# Antibody Fv designs against a phosphocarrier protein

Target, a phosphocarrier protein from Thermodesulfobacteriota: MGLTALTDQVTEIEQEFVVPNKLGFHARVAAQIVKTASRFRSDVRLIKDETSVNGKSILDVLSLECPQGTTVKVITRGDDAEDALKAVAELFQSKFGES

Starting Fv and first template, numbered sequentially along each chain: VH: DVKLVESGGGLVKLGGSLKLSCAASGFTEGLLFISWVRQTPEKRLELVATIVYLLDEIYHPDTMKGRFTISRDNAKNTLYLQMSSLKSEDTALYYCARFEMPGPRTNGYWGQGTTLTVSS VL: DVVMTQTPLSLPVSLGDPASISCRSSQSLVYSNGFTYYHWYLQKPGQSPKLLIYKTSKRASGVPDKFSGSGSGTDFTLKISRVEAEDQGVYFCSQRYDGSQTFGGGTKLEIK

Structure prediction before any mutation:
Amino acid sequence: MGLTALTDQVTEIEQEFVVPNKLGFHARVAAQIVKTASRFRSDVRLIKDETSVNGKSILDVLSLECPQGTTVKVITRGDDAEDALKAVAELFQSKFGES
Amino acid sequence: DVKLVESGGGLVKLGGSLKLSCAASGFTEGLLFISWVRQTPEKRLELVATIVYLLDEIYHPDTMKGRFTISRDNAKNTLYLQMSSLKSEDTALYYCARFEMPGPRTNGYWGQGTTLTVSS
Amino acid sequence: DVVMTQTPLSLPVSLGDPASISCRSSQSLVYSNGFTYYHWYLQKPGQSPKLLIYKTSKRASGVPDKFSGSGSGTDFTLKISRVEAEDQGVYFCSQRYDGSQTFGGGTKLEIK
């Protein structure tokens, strides 16, 4: 994880994950990500290659099209950025509750 | 195979309350949006509320907040719209509408609607 | 906050002629893949609305290819290449952003 110090004191951190589940970012997984990210005040962005999506928008996340093995970067920014990133990381670590 | 059946409409006095039901059937592995949409006597369409099936998230336009409450009973596949403090402008035909992603099976099914008339 | 302005409100058309309906959004809500969820519906007399076009230009199942949608940014158009009597009704445009949806005021198409 990296922290960027800014003069306006906004916390921004990031972490990369490999999509672990066989079905990748299908509708149920996209919903889990959005539901988790939406619990936090911080902005949550998911990045695949050069495409960045709003992690709180269900149709935006679904559009990212991430099969198993895809590398996705998660960036969180705001007061609870660390808690937000941790919560999303747990989804990847648990394979979104799938094989 | 997809079916949406609205019920519970009727005549209600100003300031009154009414609860509408939408019985939904059909299965999907995709992302499902189910909305209450009303059509006014002038034939304008207005969103009342949306539930995104997988998120337990409810969307309301600002103009509808505070008077209308949407809920669901997943065991019965039924969506409810509780309306209170009814005004004459709430007179409309209330549809339950379904929008489903993904891809080429995207569909947009509407029920036949149930009428609410608010009288003075 | 999104307002959909649809023109014309009334569209009398001779049988067999083309027709065009315009819709303008006060705000374009574009997703990261470049898509906007603009839709067109047809409500025939006595019926519920039915989806014609989704995602700006894609025809719903069973919709004839005489219907085409196009547009970018805030300006969107539905075209009907040859109007037949069965095409009469009220056409609505709509913009969806996740759970939010806004509709245009409708265009009544009639054979004159």
């Amino acid at each position: 994880m990296g922290l960027t110090a800014l003069t306006d004191q906004v916390t921004e951190i990031e972490q990369e994950f490999v999509v672990p589940n066989k079905l990748g970012f299908h509708a149920r997984v996209a919903a889990q990500i959005v539901k988790t990210a939406s619990r936090f005040r911080s902005d949550v962005r998911l990045i695949k290659d050069e495409t960045s999506v709003n992690g709180k928008s269900i149709l935006d996340v679904l559009s990212l099209e991430c099969p198993q093995g895809t590398t996705v970067k998660v960036i969180t920014r705001g007061d609870d950025a660390e808690d937000a990133l941790k919560a999303v990381a747990e989804l990847f670590q648990s394979k979104f509750g799938e094989s | 195979d997809v079916k949406l059946v609205e019920s519970g409409g009727g005549l209600v006095k100003l300031g009154g309350s009414l609860k509408l039901s939408c019985a939904a059937s059909g299965f999907t592995e995709g992302l499902l949006f189910i909305s209450w949409v009303r059509q006014t006597p002038e034939k304008r369409l207005e969103l009342v509320a949306t539930i995104v099936y997988l998120l337990d998230e409810i969307y309301h336009p600002d103009t509808m907040k505070g008077r209308f409450t949407i809920s669901r009973d997943n065991a019965k596949n039924t969506l409810y719209l509780q309306m209170s403090s009814l005004k004459s402008e709430d007179t409309a035909l209330y549809y339950c509408a379904r929008f489903e992603m993904p891809g080429p099976r995207t569909n947009g099914y509407w029920g036949q609607g149930t009428t609410l008339t608010v009288s003075s | 906050d999104v307002v959909m302005t649809q023109t014309p409100l009334s569209l009398p058309v001779s049988l067999g002629d083309p027709a065009s309906i315009s819709c303008r959004s006060s705000q374009s809500l574009v997703y990261s893949n470049g898509f906007t969820y603009y839709h067109w519906y047809l409500q025939k007399p006595g019926q519920s609305p039915k989806l014609l076009i989704y995602k700006t230009s894609k025809r719903a199942s069973g919709v004839p290819d005489k219907f085409s949608g196009s547009g970018s940014g805030t300006d969107f158009t539905l075209k009907i290449s040859r109007v037949e009597a069965e095409d009469q009704g009220v056409y609505f445009c709509s913009q969806r952003y996740d759970g939010s949806q806004t509709f245009g005021g409708g265009t009544k198409l009639e054979i004159k």

All structures and binding effects described here are computed predictions, not experimental measurements.

## 1. Light Y97L/D98G

Light Y97 grazes target S57, while light D98 hydrogen-bonds to S57 and the backbone of target I58 and L59. The model predicts that Y97L/D98G weakens the interface, so the template stays. No reliable pose emerges, but the likely cost is the carboxylate, an acceptor well suited to backbone amides.

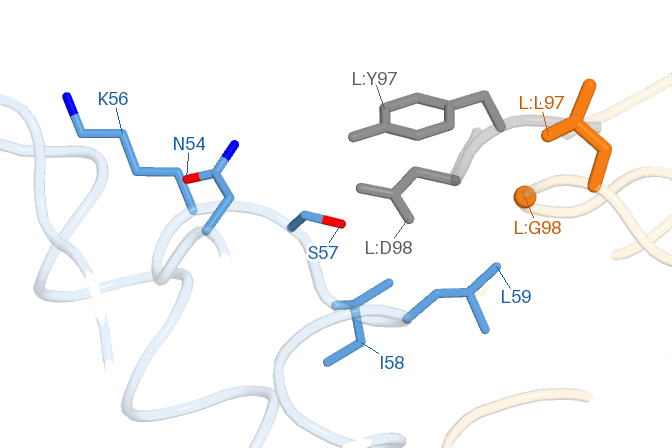
Light Y97L/D98G near target S57, I58 and L59, with old side chains gray, new ones orange and target residues blue. In every panel, a dashed line is a polar contact in that particular model; a bond that most other predictions lack is treated as absent in the text.

## 2. Heavy L55K, light S32N

Heavy L55 rests against target A31, V34 and I58; light S32 touches target V53 and hydrogen-bonds to D60 and the S52 backbone. The predicted verdict is a severely impaired binder, and neither change is kept. The model cannot place it confidently. A charge on a nonpolar patch may be costly, although the larger asparagine could also contribute.

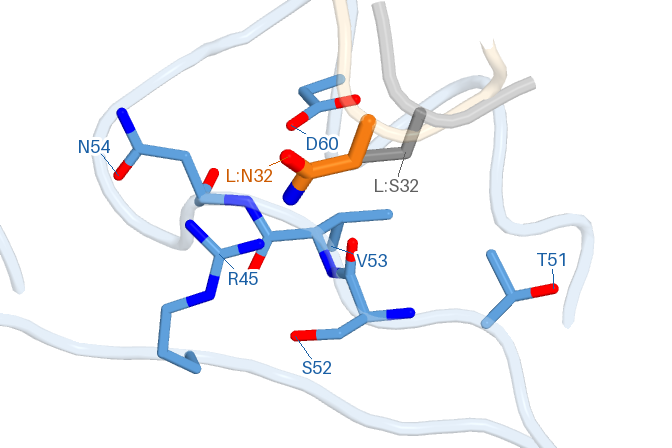
Light S32N near target S52, V53 and D60.

## 3. Light Y31H/Y37W

Both tyrosines contact target L59, and light Y31 also meets target D60. After Y31H/Y37W, the binder is expected to hold the target more tightly, and it becomes the template.

In a shifted pose, light H31 only brushes target R45, while light W37 keeps L59 and hydrogen-bonds to target S63. Light F35 gains target T51 and S63, and light R96 gains L59. These additions may outweigh light S32 losing its bonds to target D60 and light N33 leaving S63.

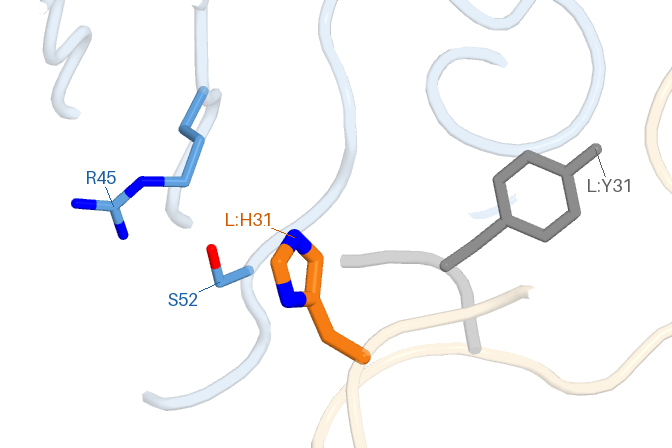
Light Y31H near target R45 and S52.

## 4. Light H31R/F35K/Y97G

Light H31 skims target R45, light F35 covers target T51, V53 and S63, and light Y97 hydrogen-bonds to target N54. The variant is modelled as equivalent to the template, which stays.

The pose moves, with light R31 touching target L59, hydrogen-bonding to S57 and forming a salt bridge with D60. Light K35 has no stable partner, and light G97 scarcely reaches L59. The new polar contacts plausibly offset the loss of the aromatic residues.

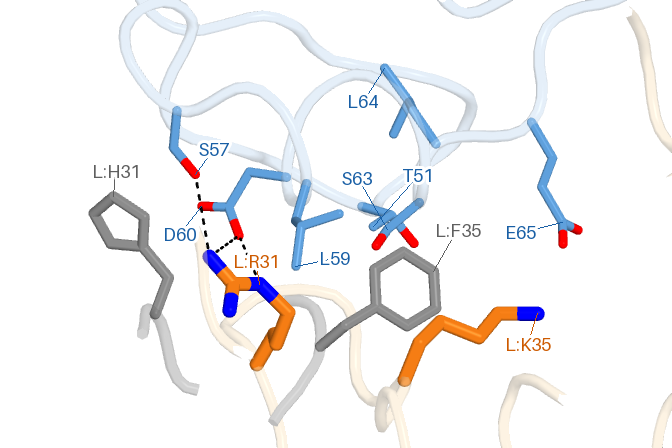
Light H31R/F35K near target T51, S57, L59, D60 and S63.

## 5. Heavy L55Y, light R96Q

Heavy L55 sits against target A31, V34, K35 and I58, and light R96 against target L59. In the computational screen, the pair is predicted to weaken binding greatly and is dropped. There is no dependable pose, but tyrosine may be too bulky for this helical surface.

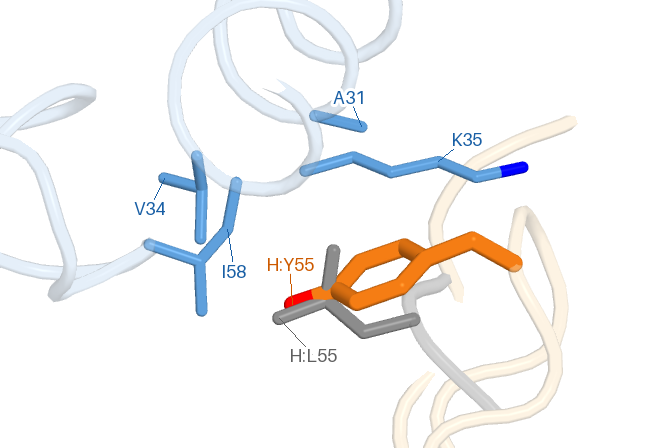
Heavy L55Y near target A31, V34, K35 and I58.

## 6. Light G34A/Y38L

Light G34 lightly touches target S52, and light Y38 has no consistent contact. The model says G34A/Y38L strengthens the interface, and both changes are carried forward.

Light A34 grazes target T51, and light L38 stays off the target. Heavy L54 gains target I58, while light W37 loses its bond to target S63. These contacts do not explain the gain.

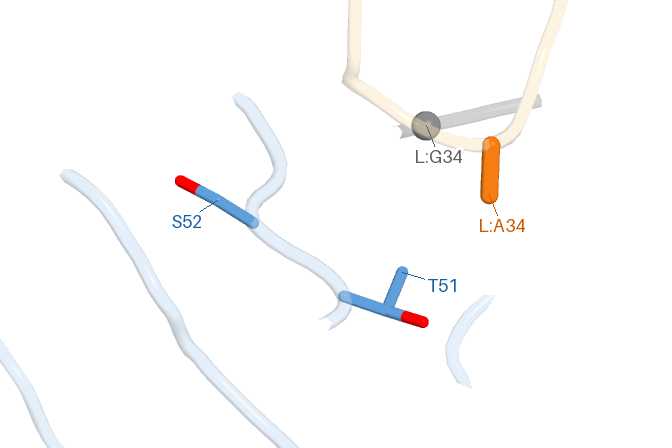
Light G34A near target T51 and S52.

## 7. Heavy T106V, light T56I/R96Q

Neither threonine steadily contacts the target, while light R96 lies against target L59. With these changes, the binder is predicted to grip more tightly than the template, which it replaces.

Light Q96 retains L59, and the other new residues remain uninvolved. Heavy L32 gains target I58 as heavy L54 moves from I58 to target A31, so improved nonpolar packing is a possible cause. Tolerance of R96Q here suggests that heavy L55Y was the liability in design 5.

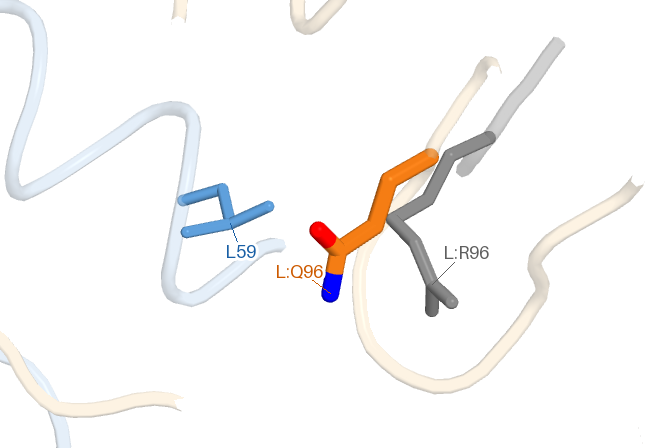
Light R96Q beside target L59.

## 8. Heavy G30D/M101I

Heavy G30 just reaches target A27, and heavy M101 packs against target L62. This variant behaves in the model as a badly compromised binder and is discarded.

Both new residues merely brush A27. Heavy I101 and L32 lack the earlier packing with L62, heavy F33 loses target L59, and light F35 loses target V53. Despite new light-chain contacts elsewhere, branched isoleucine may substitute poorly for the longer, flexible methionine.

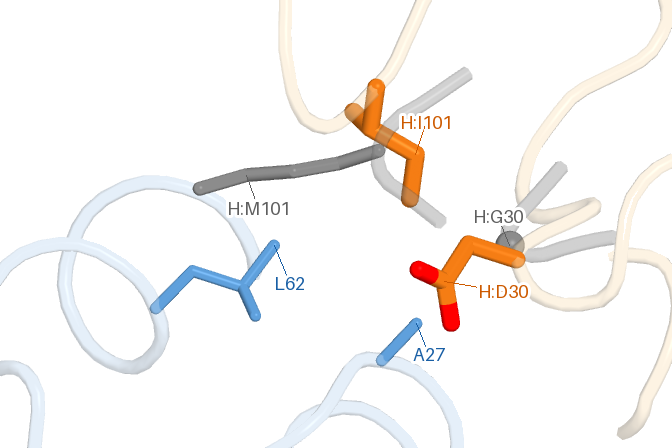
Heavy G30D/M101I near target A27 and L62.

## 9. Heavy T28S/G30D/Y53V

Of these residues, only heavy G30 touches the target, faintly, at A27. The screen predicts essentially unchanged binding, and the template stands. None of the replacements makes a lasting contact, and heavy L32 loses target I58. That G30D is tolerated here points toward M101I as the problem in design 8, without isolating it.

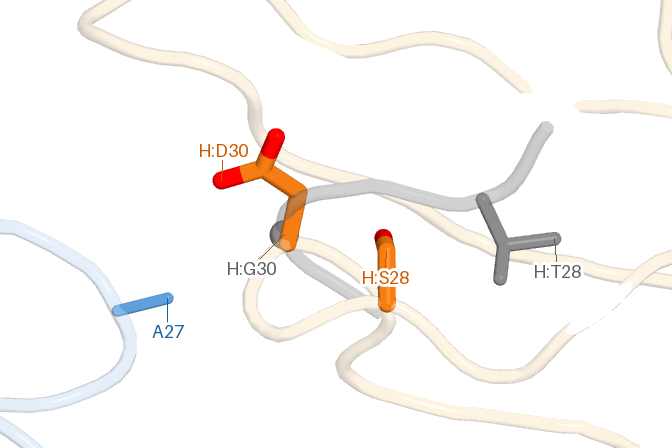
Heavy T28S/G30D with target A27.

## 10. Heavy L31A, light Q101L

Neither residue has a persistent target contact in the template. According to the model, the pair weakens the interface, so it is not adopted.

The replacements also lack contacts. Heavy L55 gains target I58, but heavy L54 loses target A31 and light Y97 leaves target S57. The effect is presumably indirect, perhaps through loop shape.

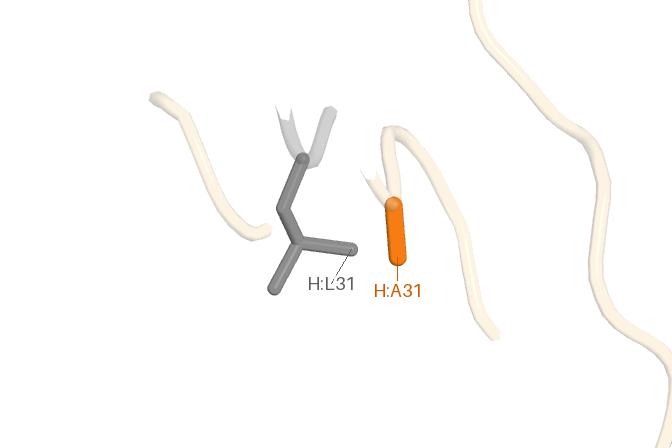
Heavy L31A, with no target residue near enough to draw.

## 11. Heavy P104S/G108E, light Y97L

Heavy P104 and G108 have no stable target partners; light Y97 hydrogen-bonds to target N54 and rests on S57. After these changes, the modelled hold on the target is tighter, and this design becomes the template.

Heavy S104 meets target E65, while heavy E108 and light L97 make no regular contact. Light N33 gains hydrogen bonds to target N54 and S57, and the light A34 backbone bonds to target D60. Removing the tyrosine may let CDR-L1 settle onto this polar patch. The result also suggests that light D98G caused the loss in design 1.

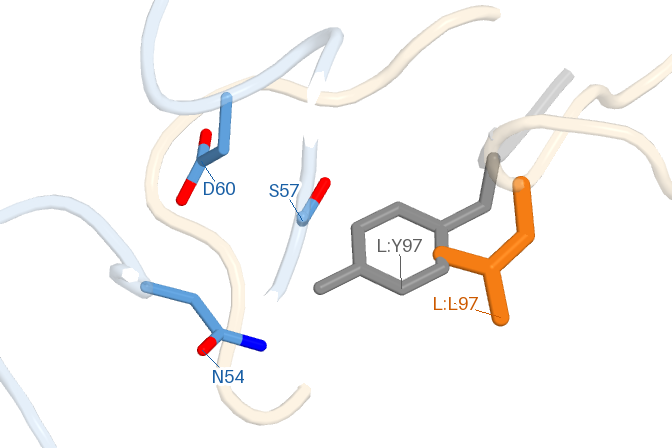
Light Y97L near target N54, S57 and D60.

## 12. Heavy F27V/G30N, light F35M

Heavy F27 lacks a firm contact, and heavy G30 skims target A27. Light F35 spans target T51, V53 and S63, its backbone bonding to D60. The variant is modelled as a much poorer binder and is set aside.

Light M35 keeps only S63, and neither heavy replacement engages the target. Light N33 loses its bond to target S57, and light A34 loses target V53 and D60. The aromatic ring may brace this loop, though the heavy changes could also matter.

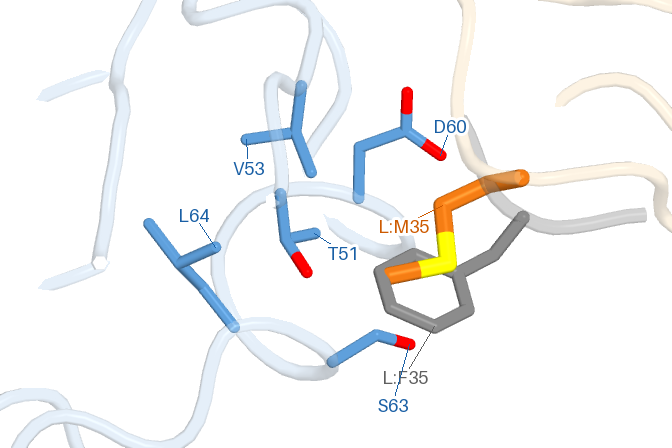
Light F35M near target T51, V53, D60 and S63.

## 13. Heavy L55I, light W37V

Heavy L55 contacts target A31 and K35, and light W37 contacts target L59. The screen predicts far weaker binding, so the template is retained. No trustworthy pose results. Valine is probably too small to replace the indole, and isoleucine may fit the helix less well.

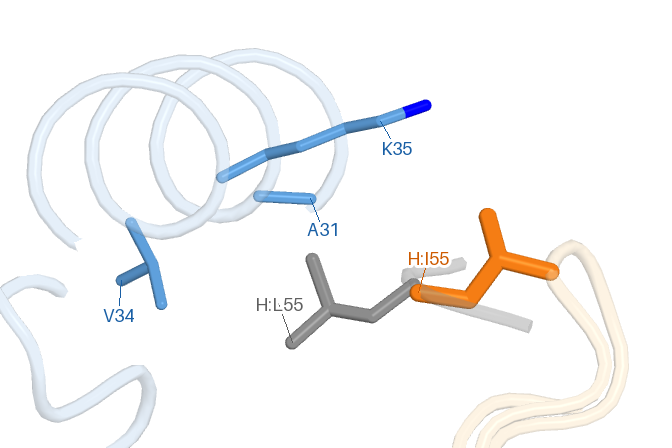
Heavy L55I near target A31, V34 and K35.

## 14. Heavy L54I, light D98N

Heavy L54 lies on target A27 and A31; light D98 bonds to target S57 and the I58 and L59 backbone. The model says these changes weaken the interface sharply, and neither is kept.

Heavy I54 moves to target I58. Light N98 keeps S57 and L59 but loses the I58 bond, and light N33 loses its bonds to target N54 and S57. A neutral amide likely suits this backbone less well than a carboxylate, though altered heavy-chain packing may contribute.

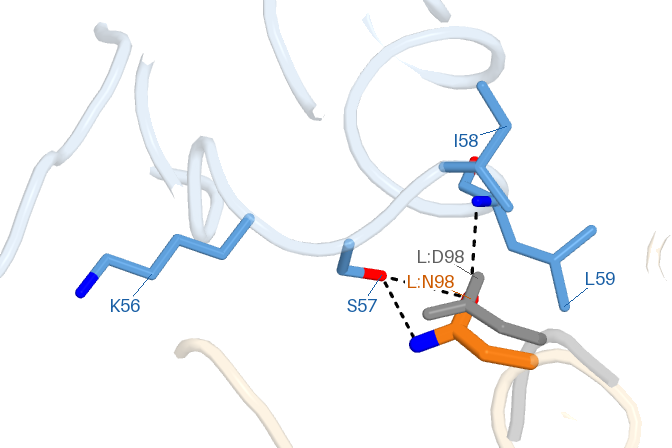
Light D98N near target S57, I58 and L59.

## 15. Light N33D/A34S

Light N33 bonds to target N54 and S57 and touches D60. Light A34 contacts target V53 and bonds through its backbone to D60. After N33D/A34S, the binder is expected to hold more loosely than the template, which remains.

Light D33 only grazes target R45 and S52, and light S34 brushes target S52 and V53. The light F35 backbone loses D60, although hydrogen bonds to target E65 and S63 appear elsewhere. Repulsion between light D33 and target D60 is a plausible cause.

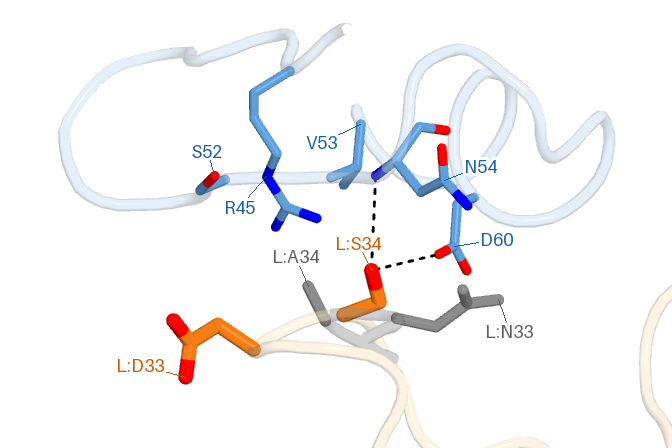
Light N33D/A34S near target R45, S52, V53, N54 and D60.

## What the predictions favor

Design 11 is the best overall, with predicted binding far stronger than at the start. It carries heavy P104S/T106V/G108E and light Y31H/G34A/Y37W/Y38L/T56I/R96Q/Y97L.

Final sequence: VH: DVKLVESGGGLVKLGGSLKLSCAASGFTEGLLFISWVRQTPEKRLELVATIVYLLDEIYHPDTMKGRFTISRDNAKNTLYLQMSSLKSEDTALYYCARFEMPGSRVNEYWGQGTTLTVSS VL: DVVMTQTPLSLPVSLGDPASISCRSSQSLVHSNAFTWLHWYLQKPGQSPKLLIYKISKRASGVPDKFSGSGSGTDFTLKISRVEAEDQGVYFCSQQLDGSQTFGGGTKLEIK

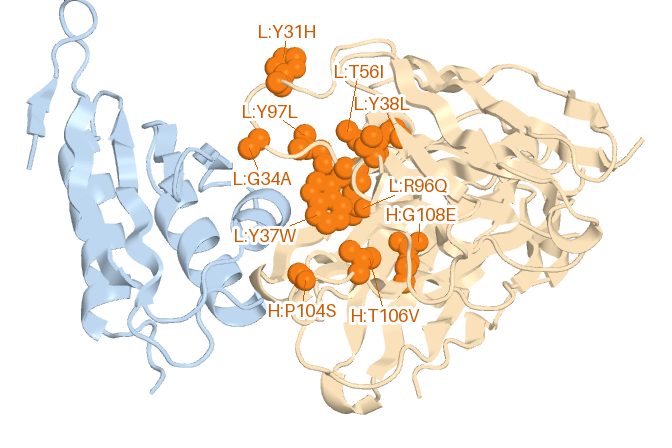
The final complex, with the target pale blue, the binder pale orange and side chains that differ from the start as orange spheres.

The predictions favor nonpolar cover for the target's helices: heavy L32, F33, F99 and M101 and light W37 around target I58, L59 and L62, with leucines at heavy 54 and 55 beside target A31. At the polar edge, they favor aspartate at light 98 against target S57 and the adjoining backbone. In CDR-L1, they favor neutral light N33, small A34 and aromatic F35, with the loop's backbone bonding to target D60.

Because changes came in groups, individual liabilities are inferred. The predictions argue against charged, bulky or beta-branched residues at heavy 55, isoleucine at heavy 54 or 101, an acid at light 33, and removing the rings at light 35 and 37 or the carboxylate at light 98.